# Designing a minibinder for an OmpA-like domain-containing protein

The target is an OmpA-like domain-containing protein from Betaproteobacteria.

Target sequence: MLAAAPFRPHSTTWRAALRRTALAGCMAALPLAALAADPPVDLGEKVPEAQAINEGLFPEDACKELEQAGYKCMGFKPAVRFSLPTATFKLGSAELPDLLRAQLDRFAEVLRGKRGSGRVVRIEGHADATGSEDVNLPLSQKRAEAVKEYLVKNGADPGMLQAVGMGSKALKVTKDPAAAENRRVEIGRQQAP

Starting binder: MEMTLYKDGNLIARVFQEPGAEKLTLEVYDPETREFDFIGTFDSLSDAVDALAEYLAREAAAQ

Modelled complex:
């Protein structure tokens, strides 16, 4: 197929679209939940390229050299969150499995290049809903901290990393609270308060 | 997803992904025709931006 087809933004202005929408809470009330509901990128068992992590965590850096040459880039996607499964943690352990370490090596490669930038990356530990929150919160915190410690050991700026245990407060698979998919580490840019 | 590039307030180029597409499309704006010229498709934003920078450097050298 010829690739000459031009992209065309709709001719519809935002003002015209707002006038035609009769949603409760008006046009300006489009739910932030839709933006906050963007699902994390699930890495599964993949070890991603460092470039994909860099673009996901620091999309604004893609145009750095062009901006230095006098261009302005606009319309960047928001940074994404990555989901790293932790099903291979031994029961009750915060010792990092080999696959998770391999994935984290690529994160560390990216983060080494961002030292001193003042940007913050949040590391969330998540548990499934088996067991009590009295167990799940401390364990998820220890796992998040183990991830942070590993990244720092491999050159990441500790001032850029926040490790937070979520226990089972934010299940990925809500219909099956015990599902293994709920046991994960999520890594993403800290959202503005 | 769409990134647009400007210089001195003038539209220069865009990088976007059509719904359902796996790759990003890079197009450069021609102000005389008021159309976008297709440059290429890319697996990543960084690759598209690198290609754009190379394209702009070639255009400047040809002036």
């Amino acid at each position: 197929m010829l690739a000459a087809a031009p992209f065309r933004p709709h001719s519809t202005t935002w003002r015209a679209a707002l006038r035609r929408t009769a949603l409760a809470g008006c046009m300006a009330a489009l739910p932030l939940a839709a933006l906050a509901a963007d699902p994390p990128v699930d890495l599964g068992e993949k070890v991603p390229e460092a470039q994909a992590i860099n673009e996901g965590l620091f999309p604004e850096d893609a145009c750095k050299e062009l901006e230095q040459a006098g261009y302005k880039c606009m319309g960047f996607k928001p940074a994404v969150r990555f989901s790293l499964p932790t099903a291979t943690f031994k029961l009750g352990s915060a010792e990092l499995p080999d696959l998770l370490r391999a994935q984290l090596d690529r994160f560390a490669e990216v983060l080494r290049g961002k030292r001193g930038s003042g940007r913050v990356v949040r590391i969330e530990g998540h548990a499934d809903a088996t067991g009590s929150e009295d167990v799940n919160l401390p364990l998820s915190q220890k796992r998040a901290e183990a991830v942070k410690e590993y990244l720092v050991k491999n050159g990441a700026d500790p001032g850029m990393l926040q490790a937070v245990g979520m226990g089972s407060k934010a299940l990925k698979v809500t219909k099956d609270p015990a599902a293994a998919e709920n046991r994960r580490v999520e890594i993403g840019r800290q959202q503005a308060p | 997803m769409e990134m647009t590039l400007y210089k001195d307030g003038n539209l220069i180029a865009r990088v976007f992904q059509e719904p359902g597409a796996e790759k990003l499309t890079l197009e450069v704006y021609d102000p005389e025709t008021r159309e976008f010229d297709f440059i290429g498709t890319f697996d990543s934003l960084s690759d598209a931006v690198d290609a754009l920078a190379e394209y702009l450097a070639r255009e400047a050298a040809a002036q």

All structures and binding effects described here are computed predictions, not measurements.

## The binder's sheet and the start of its helix

Problem: The starting binder is the current lead. Its Lys7 (first strand) rests against target Tyr71, Ser46 (helix) hydrogen-bonds to target Glu55, and Phe36 (fourth strand) has no lasting contact. If I introduce Lys7Trp + Phe36Asp + Ser46Leu, does predicted binding go down?

Solution: Yes, sharply, and no reliable pose emerges. Leucine cannot make a side-chain hydrogen bond to Glu55, a plausible cause, though any of the substitutions could contribute.

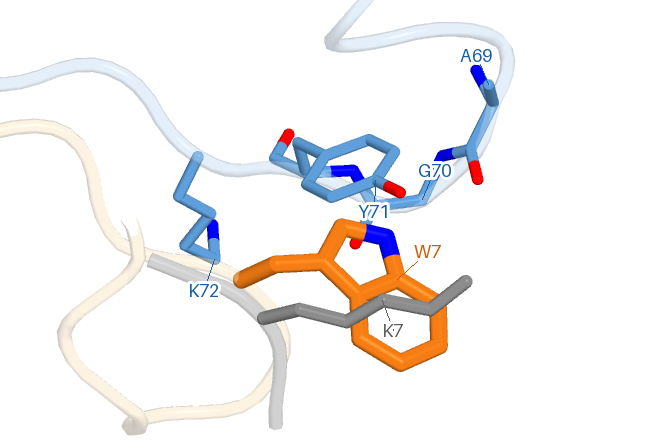
Lys7Trp overlaid on the earlier pose near target Tyr71, with the old side chain gray, the new one orange and target residues blue. Dashes in these pictures mark polar contacts in a single prediction; the text follows the consensus of the predictions, so the two can differ.

Problem: In the binder's sheet, Glu2 grazes target Met74, Gly75 and Phe76, and Gln17 grazes target Lys77. Tyr6 pairs backbones with target Lys72 and lies against Met74. Tighter or looser predicted binding after Glu2Leu + Tyr6Phe + Gln17Tyr?

Solution: Looser, with an uncertain pose. Phenylalanine could keep the backbone pairing, so the contacts offer no clear explanation.

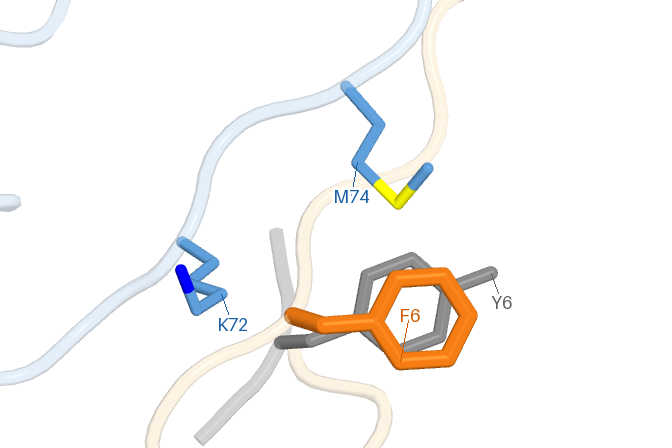
Tyr6Phe overlaid on the earlier pose beside target Lys72 and Met74.

Problem: Binder Ser44, just before the helix, hydrogen-bonds to target Gln51, while helical Leu52 brushes target Leu66. If the current lead acquires Ser44Lys + Leu52Phe, which way would predicted binding move?

Solution: Steeply downward, most likely. The binder cannot be placed reliably. Lysine may be too long to replace serine's hydrogen bond, or phenylalanine may crowd the helix.

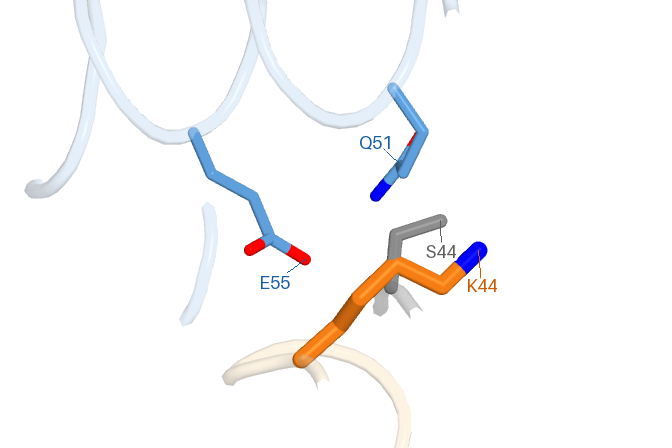
Ser44Lys with target Gln51 and Glu55.

Problem: On the binder's helix, Asp47 skims target Gln51 and Val49 sits against target Leu66. Comment on whether Asp47Arg + Val49Ser is predicted to favour or disfavour binding.

Solution: It disfavours binding in the model, leaving no dependable pose. A hydroxyl may suit the nonpolar surface at Leu66 poorly, although the charge reversal could also matter.

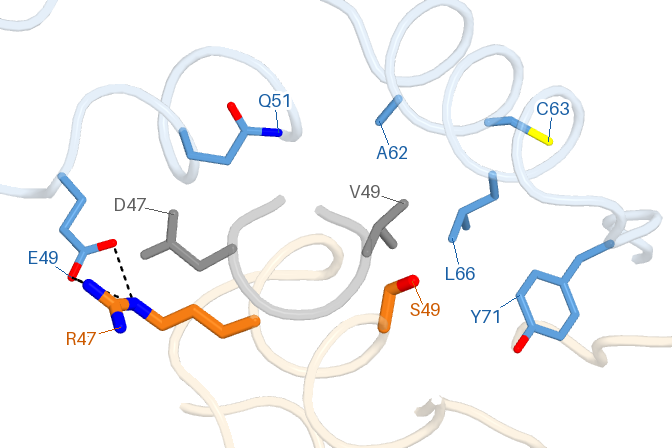
Asp47Arg + Val49Ser near target Gln51, Ala62 and Leu66.

Problem: Binder Glu27, on the third strand, has no regular partner, and Ser44 bonds to target Gln51. If I introduce Glu27Leu + Ser44Asp, does predicted binding go down?

Solution: Yes, it drops, and the pose is unresolved. Aspartate could be repelled by target Glu55. Designs with either charge at 44 have now lost ground, hinting that a small neutral residue fits, though neither isolates the position.

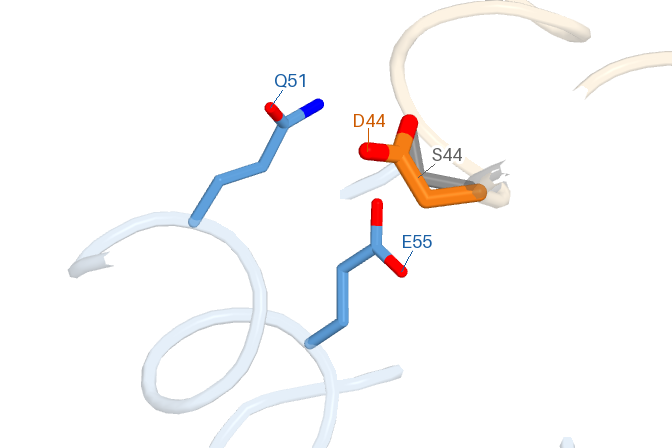
Ser44Asp overlaid on the earlier pose near target Gln51 and Glu55.

Problem: Binder Ser46 hydrogen-bonds to target Glu55 through both backbone and side chain. Tighter or looser predicted binding after Ser46Thr?

Solution: Tighter, and this design becomes the current lead. Threonine keeps those bonds, the pose shifts, and binder Leu45 gains contact with target Phe76. Unlike leucine, threonine retains the hydroxyl, and its extra methyl may help settle the start of the helix.

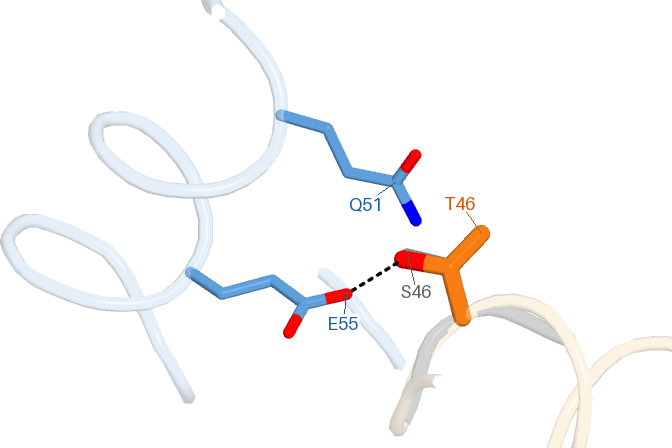
Ser46Thr with target Gln51 and Glu55, the old binder overlaid on the new pose.

## The outer strands and the helix face

Problem: Binder Glu2 lightly touches target Cys26 and the stretch from Met74 to Lys77, while Phe36 has no steady partner. If the current lead acquires Glu2His + Phe36Leu, which way would predicted binding move?

Solution: Upward, most likely, so both substitutions are carried forward. In a shifted pose, His2 lies against target Lys77 and binder Met1 loses that contact. Leu36 still lacks a partner. The histidine ring may offer Lys77 a better surface, but its share of the gain is unknown.

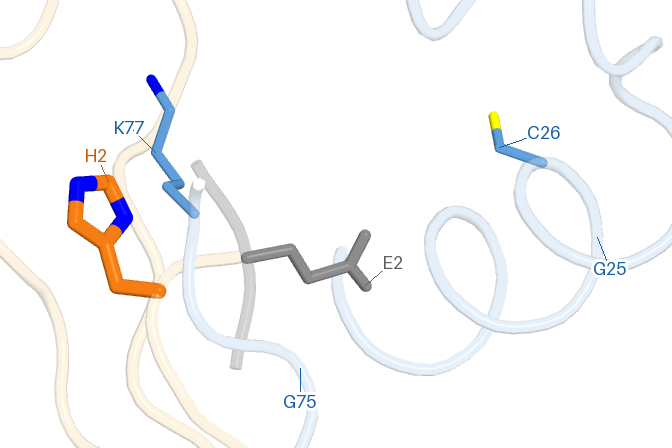
Glu2His near target Cys26, Gly75 and Lys77.

Problem: Binder Phe38, on the fourth strand, makes no consistent target contact, and helical Ala53 nestles against target Leu66. Comment on whether Phe38Leu + Ala53Asn is predicted to favour or disfavour binding.

Solution: It strongly disfavours predicted binding, and no trustworthy pose remains. Asparagine may be too large or polar beside Leu66, and losing Phe38 could disturb the binder's own fold.

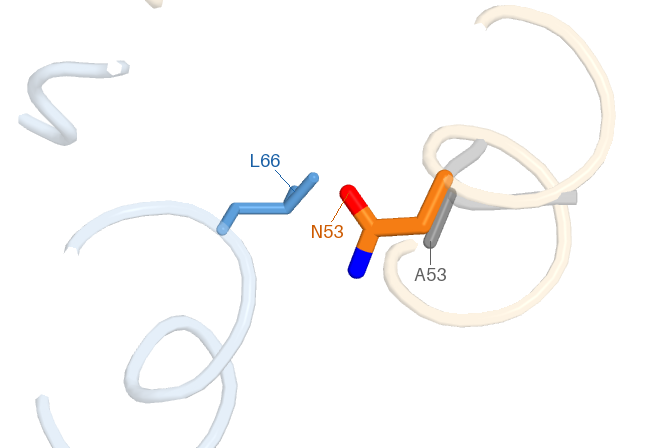
Ala53Asn overlaid on the earlier pose beside target Leu66.

Problem: Binder Ile12, on the second strand, contacts target Tyr71. Glu27 and helical Asp50 have no stable partners. If I introduce Ile12Val + Glu27Asp + Asp50Arg, does predicted binding go down?

Solution: No, it holds steady, and the current lead stays. The pose shifts, Val12 still reaches Tyr71, and Arg50 finds no partner. Binder Asp27 and Glu18 form salt bridges with target Arg20. Such pairs may add little if exposed to water, or another substitution may offset them.

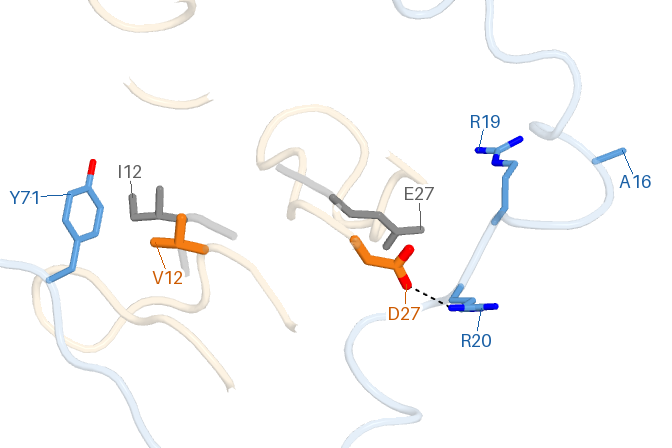
Ile12Val + Glu27Asp with target Arg19, Arg20 and Tyr71.

Problem: Binder Leu5, on the first strand, fits against target Leu66, Tyr71 and Cys73, while helical Tyr55 has no lasting contact. Tighter or looser predicted binding after Leu5Phe + Tyr55Leu?

Solution: Much looser. Phe5 touches target Cys63, Leu66 and Cys73 but loses Tyr71, and Leu55 remains unengaged. As the pose shifts, binder Met1 replaces His2 at target Lys77, and binder Met3 leaves Cys73. Binder Leu45 meets target Glu55, but Ser44 loses a hydrogen bond to it, and binder Asp50 approaches the like-charged target Glu65. The ring may be too bulky for this central site.

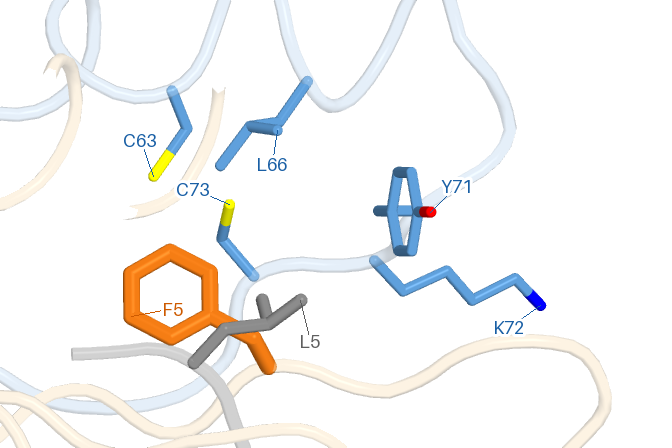
Leu5Phe among target Cys63, Leu66, Tyr71 and Cys73.

## The fourth strand and the rim near Tyr71

Problem: Binder Asp37, on the fourth strand, has no regular target contact. If the current lead acquires Asp37Glu, which way would predicted binding move?

Solution: Probably nowhere, and the substitution is not kept. Glu37 also lacks a partner, so lengthening the acid presumably changes little.

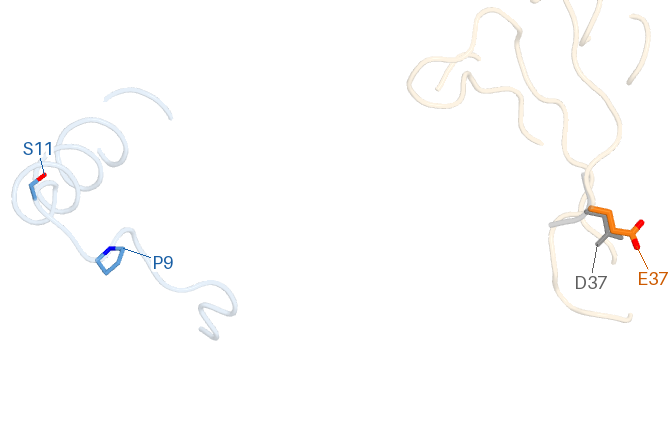
Asp37Glu with target Pro9 and Ser11.

Problem: Binder Lys7 leans on target Tyr71, Ala53 meets target Leu66, and loop residue Glu18 has no steady contact. Comment on whether Lys7Gln + Glu18Leu + Ala53Leu is predicted to favour or disfavour binding.

Solution: It heavily disfavours binding in the model. Gln7 keeps Tyr71, Leu18 finds no partner, and Leu53 touches target Glu65 and Leu66. The pose shifts, separating binder Leu45 from target Phe76. Both larger residues tried at 53 accompany steep losses, suggesting limited room, though the same pattern holds for replacing Lys7.

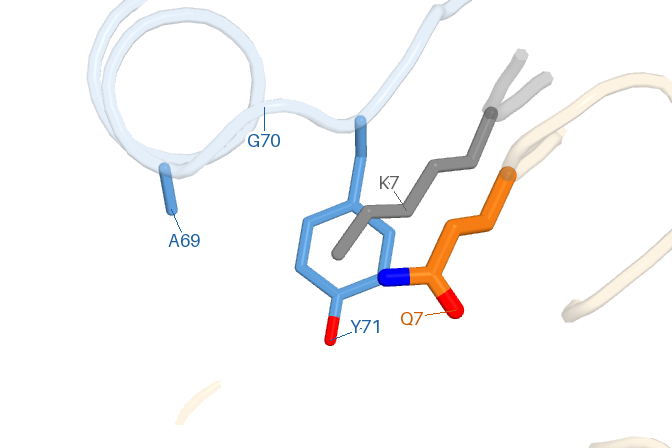
Lys7Gln beside target Ala69, Gly70 and Tyr71.

Problem: Neither binder Asp37 nor Arg58, late in the helix, consistently touches the target. If I introduce Asp37Glu + Arg58Glu, does predicted binding go down?

Solution: No, it stays about level, and the current lead stands. In a shifted pose, Glu37 grazes target Arg19 and Glu58 grazes target Ser11, probably too lightly to matter.

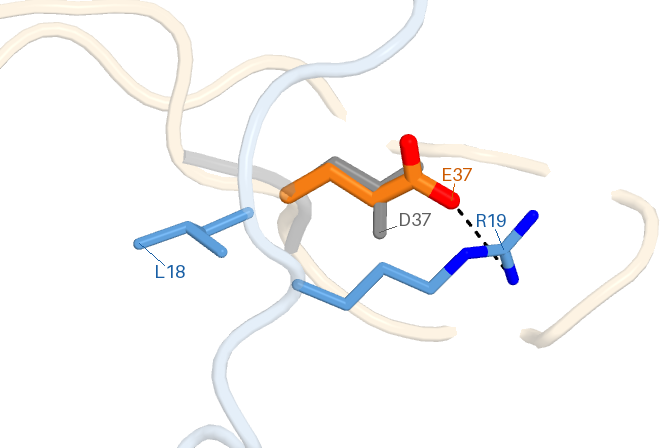
Asp37Glu near target Leu18 and Arg19, the old binder overlaid on the new pose.

## The paired strands and neighbouring helix

Problem: Binder Thr4 pairs backbones with target Met74, Val49 contacts target Ala62 and Leu66, and Asp50 has no steady partner. Tighter or looser predicted binding after Thr4Ile + Val49Ala + Asp50Arg?

Solution: Tighter, making this design the current lead. The pose shifts, and Ile4 keeps the backbone bond while adding nonpolar contact with Met74, a plausible source of the gain. Ala49 retains only Ala62, and Arg50 has no partner. Considering the earlier serine design, position 49 may tolerate shrinking if it stays nonpolar. No substitution is isolated here.

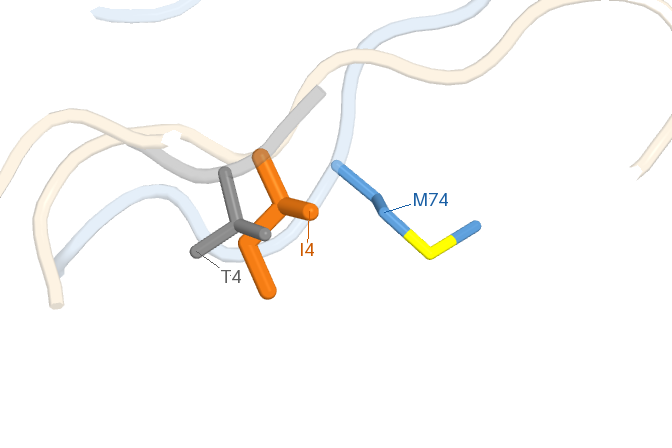
Thr4Ile beside target Met74.

Problem: Binder Leu5 now touches target Leu66 and Tyr71, while Glu27 has no lasting contact. If the current lead acquires Leu5Val + Glu27Asp, which way would predicted binding move?

Solution: Upward, most likely, and both substitutions are kept. Val5 contacts target Tyr71 and Cys73, and Asp27 forms a salt bridge with target Arg20. Binder Leu36 gains target Ala22, while binder Met3 loses target Cys63. Valine suits strands and may fit where phenylalanine seemed crowded. Asp27 appeared earlier without a net gain, which points toward valine but does not prove its role.

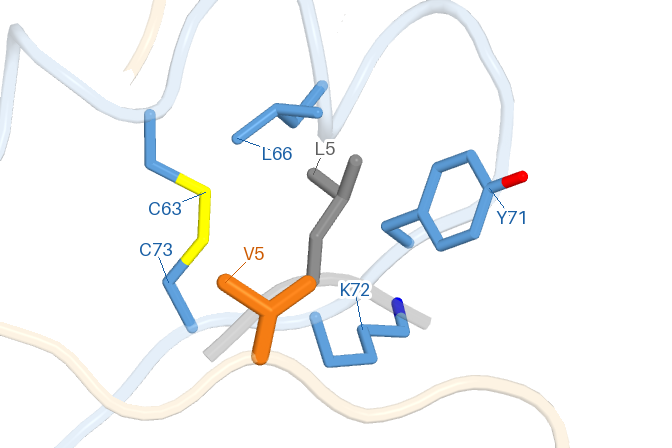
Leu5Val among target Leu66, Tyr71 and Cys73.

## What the target wants from a binder

The best design carries Glu2His + Thr4Ile + Leu5Val + Glu27Asp + Phe36Leu + Ser46Thr + Val49Ala + Asp50Arg. It is predicted to bind far better than the starting binder, with a confidently modelled interface.

Final binder: MHMIVYKDGNLIARVFQEPGAEKLTLDVYDPETRELDFIGTFDSLTDAARALAEYLAREAAAQ

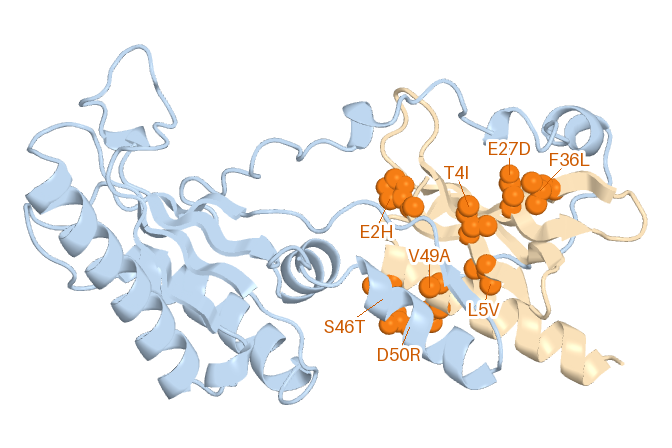
The final complex, with the target pale blue, the binder pale orange and side chains that differ from the start as orange spheres.

The predictions favour a binder strand that pairs with target Lys72 and Met74 through positions 6 and 4. Nonpolar side chains line it: Met3 against target Cys73 and Phe76, Ile4 beside Met74, and compact Val5 against Tyr71 and Cys73. Binder Lys7, Ile12 and Leu56 also cover Tyr71, and His2 meets target Lys77.

At the start of the binder's helix, they favour small hydroxyl residues: Ser44 for target Gln51 and Glu55, and Thr46 for Glu55. Threonine is the only gain traced to a single substitution. Further along, binder Leu45, Ala49, Leu52 and Ala53 present a nonpolar face to target Phe76, Ala62 and Leu66. At the rim, binder acids Glu18, Asp27, Asp30 and Glu35 complement target Arg15, Arg19 and Arg20, though their benefit is less certain.

The predictions argue against charge at binder position 44, losing the hydroxyl at 46, polarity at 49, added bulk at 5 or 53, and replacing Lys7. Each of these cautions is inferred from designs with several substitutions.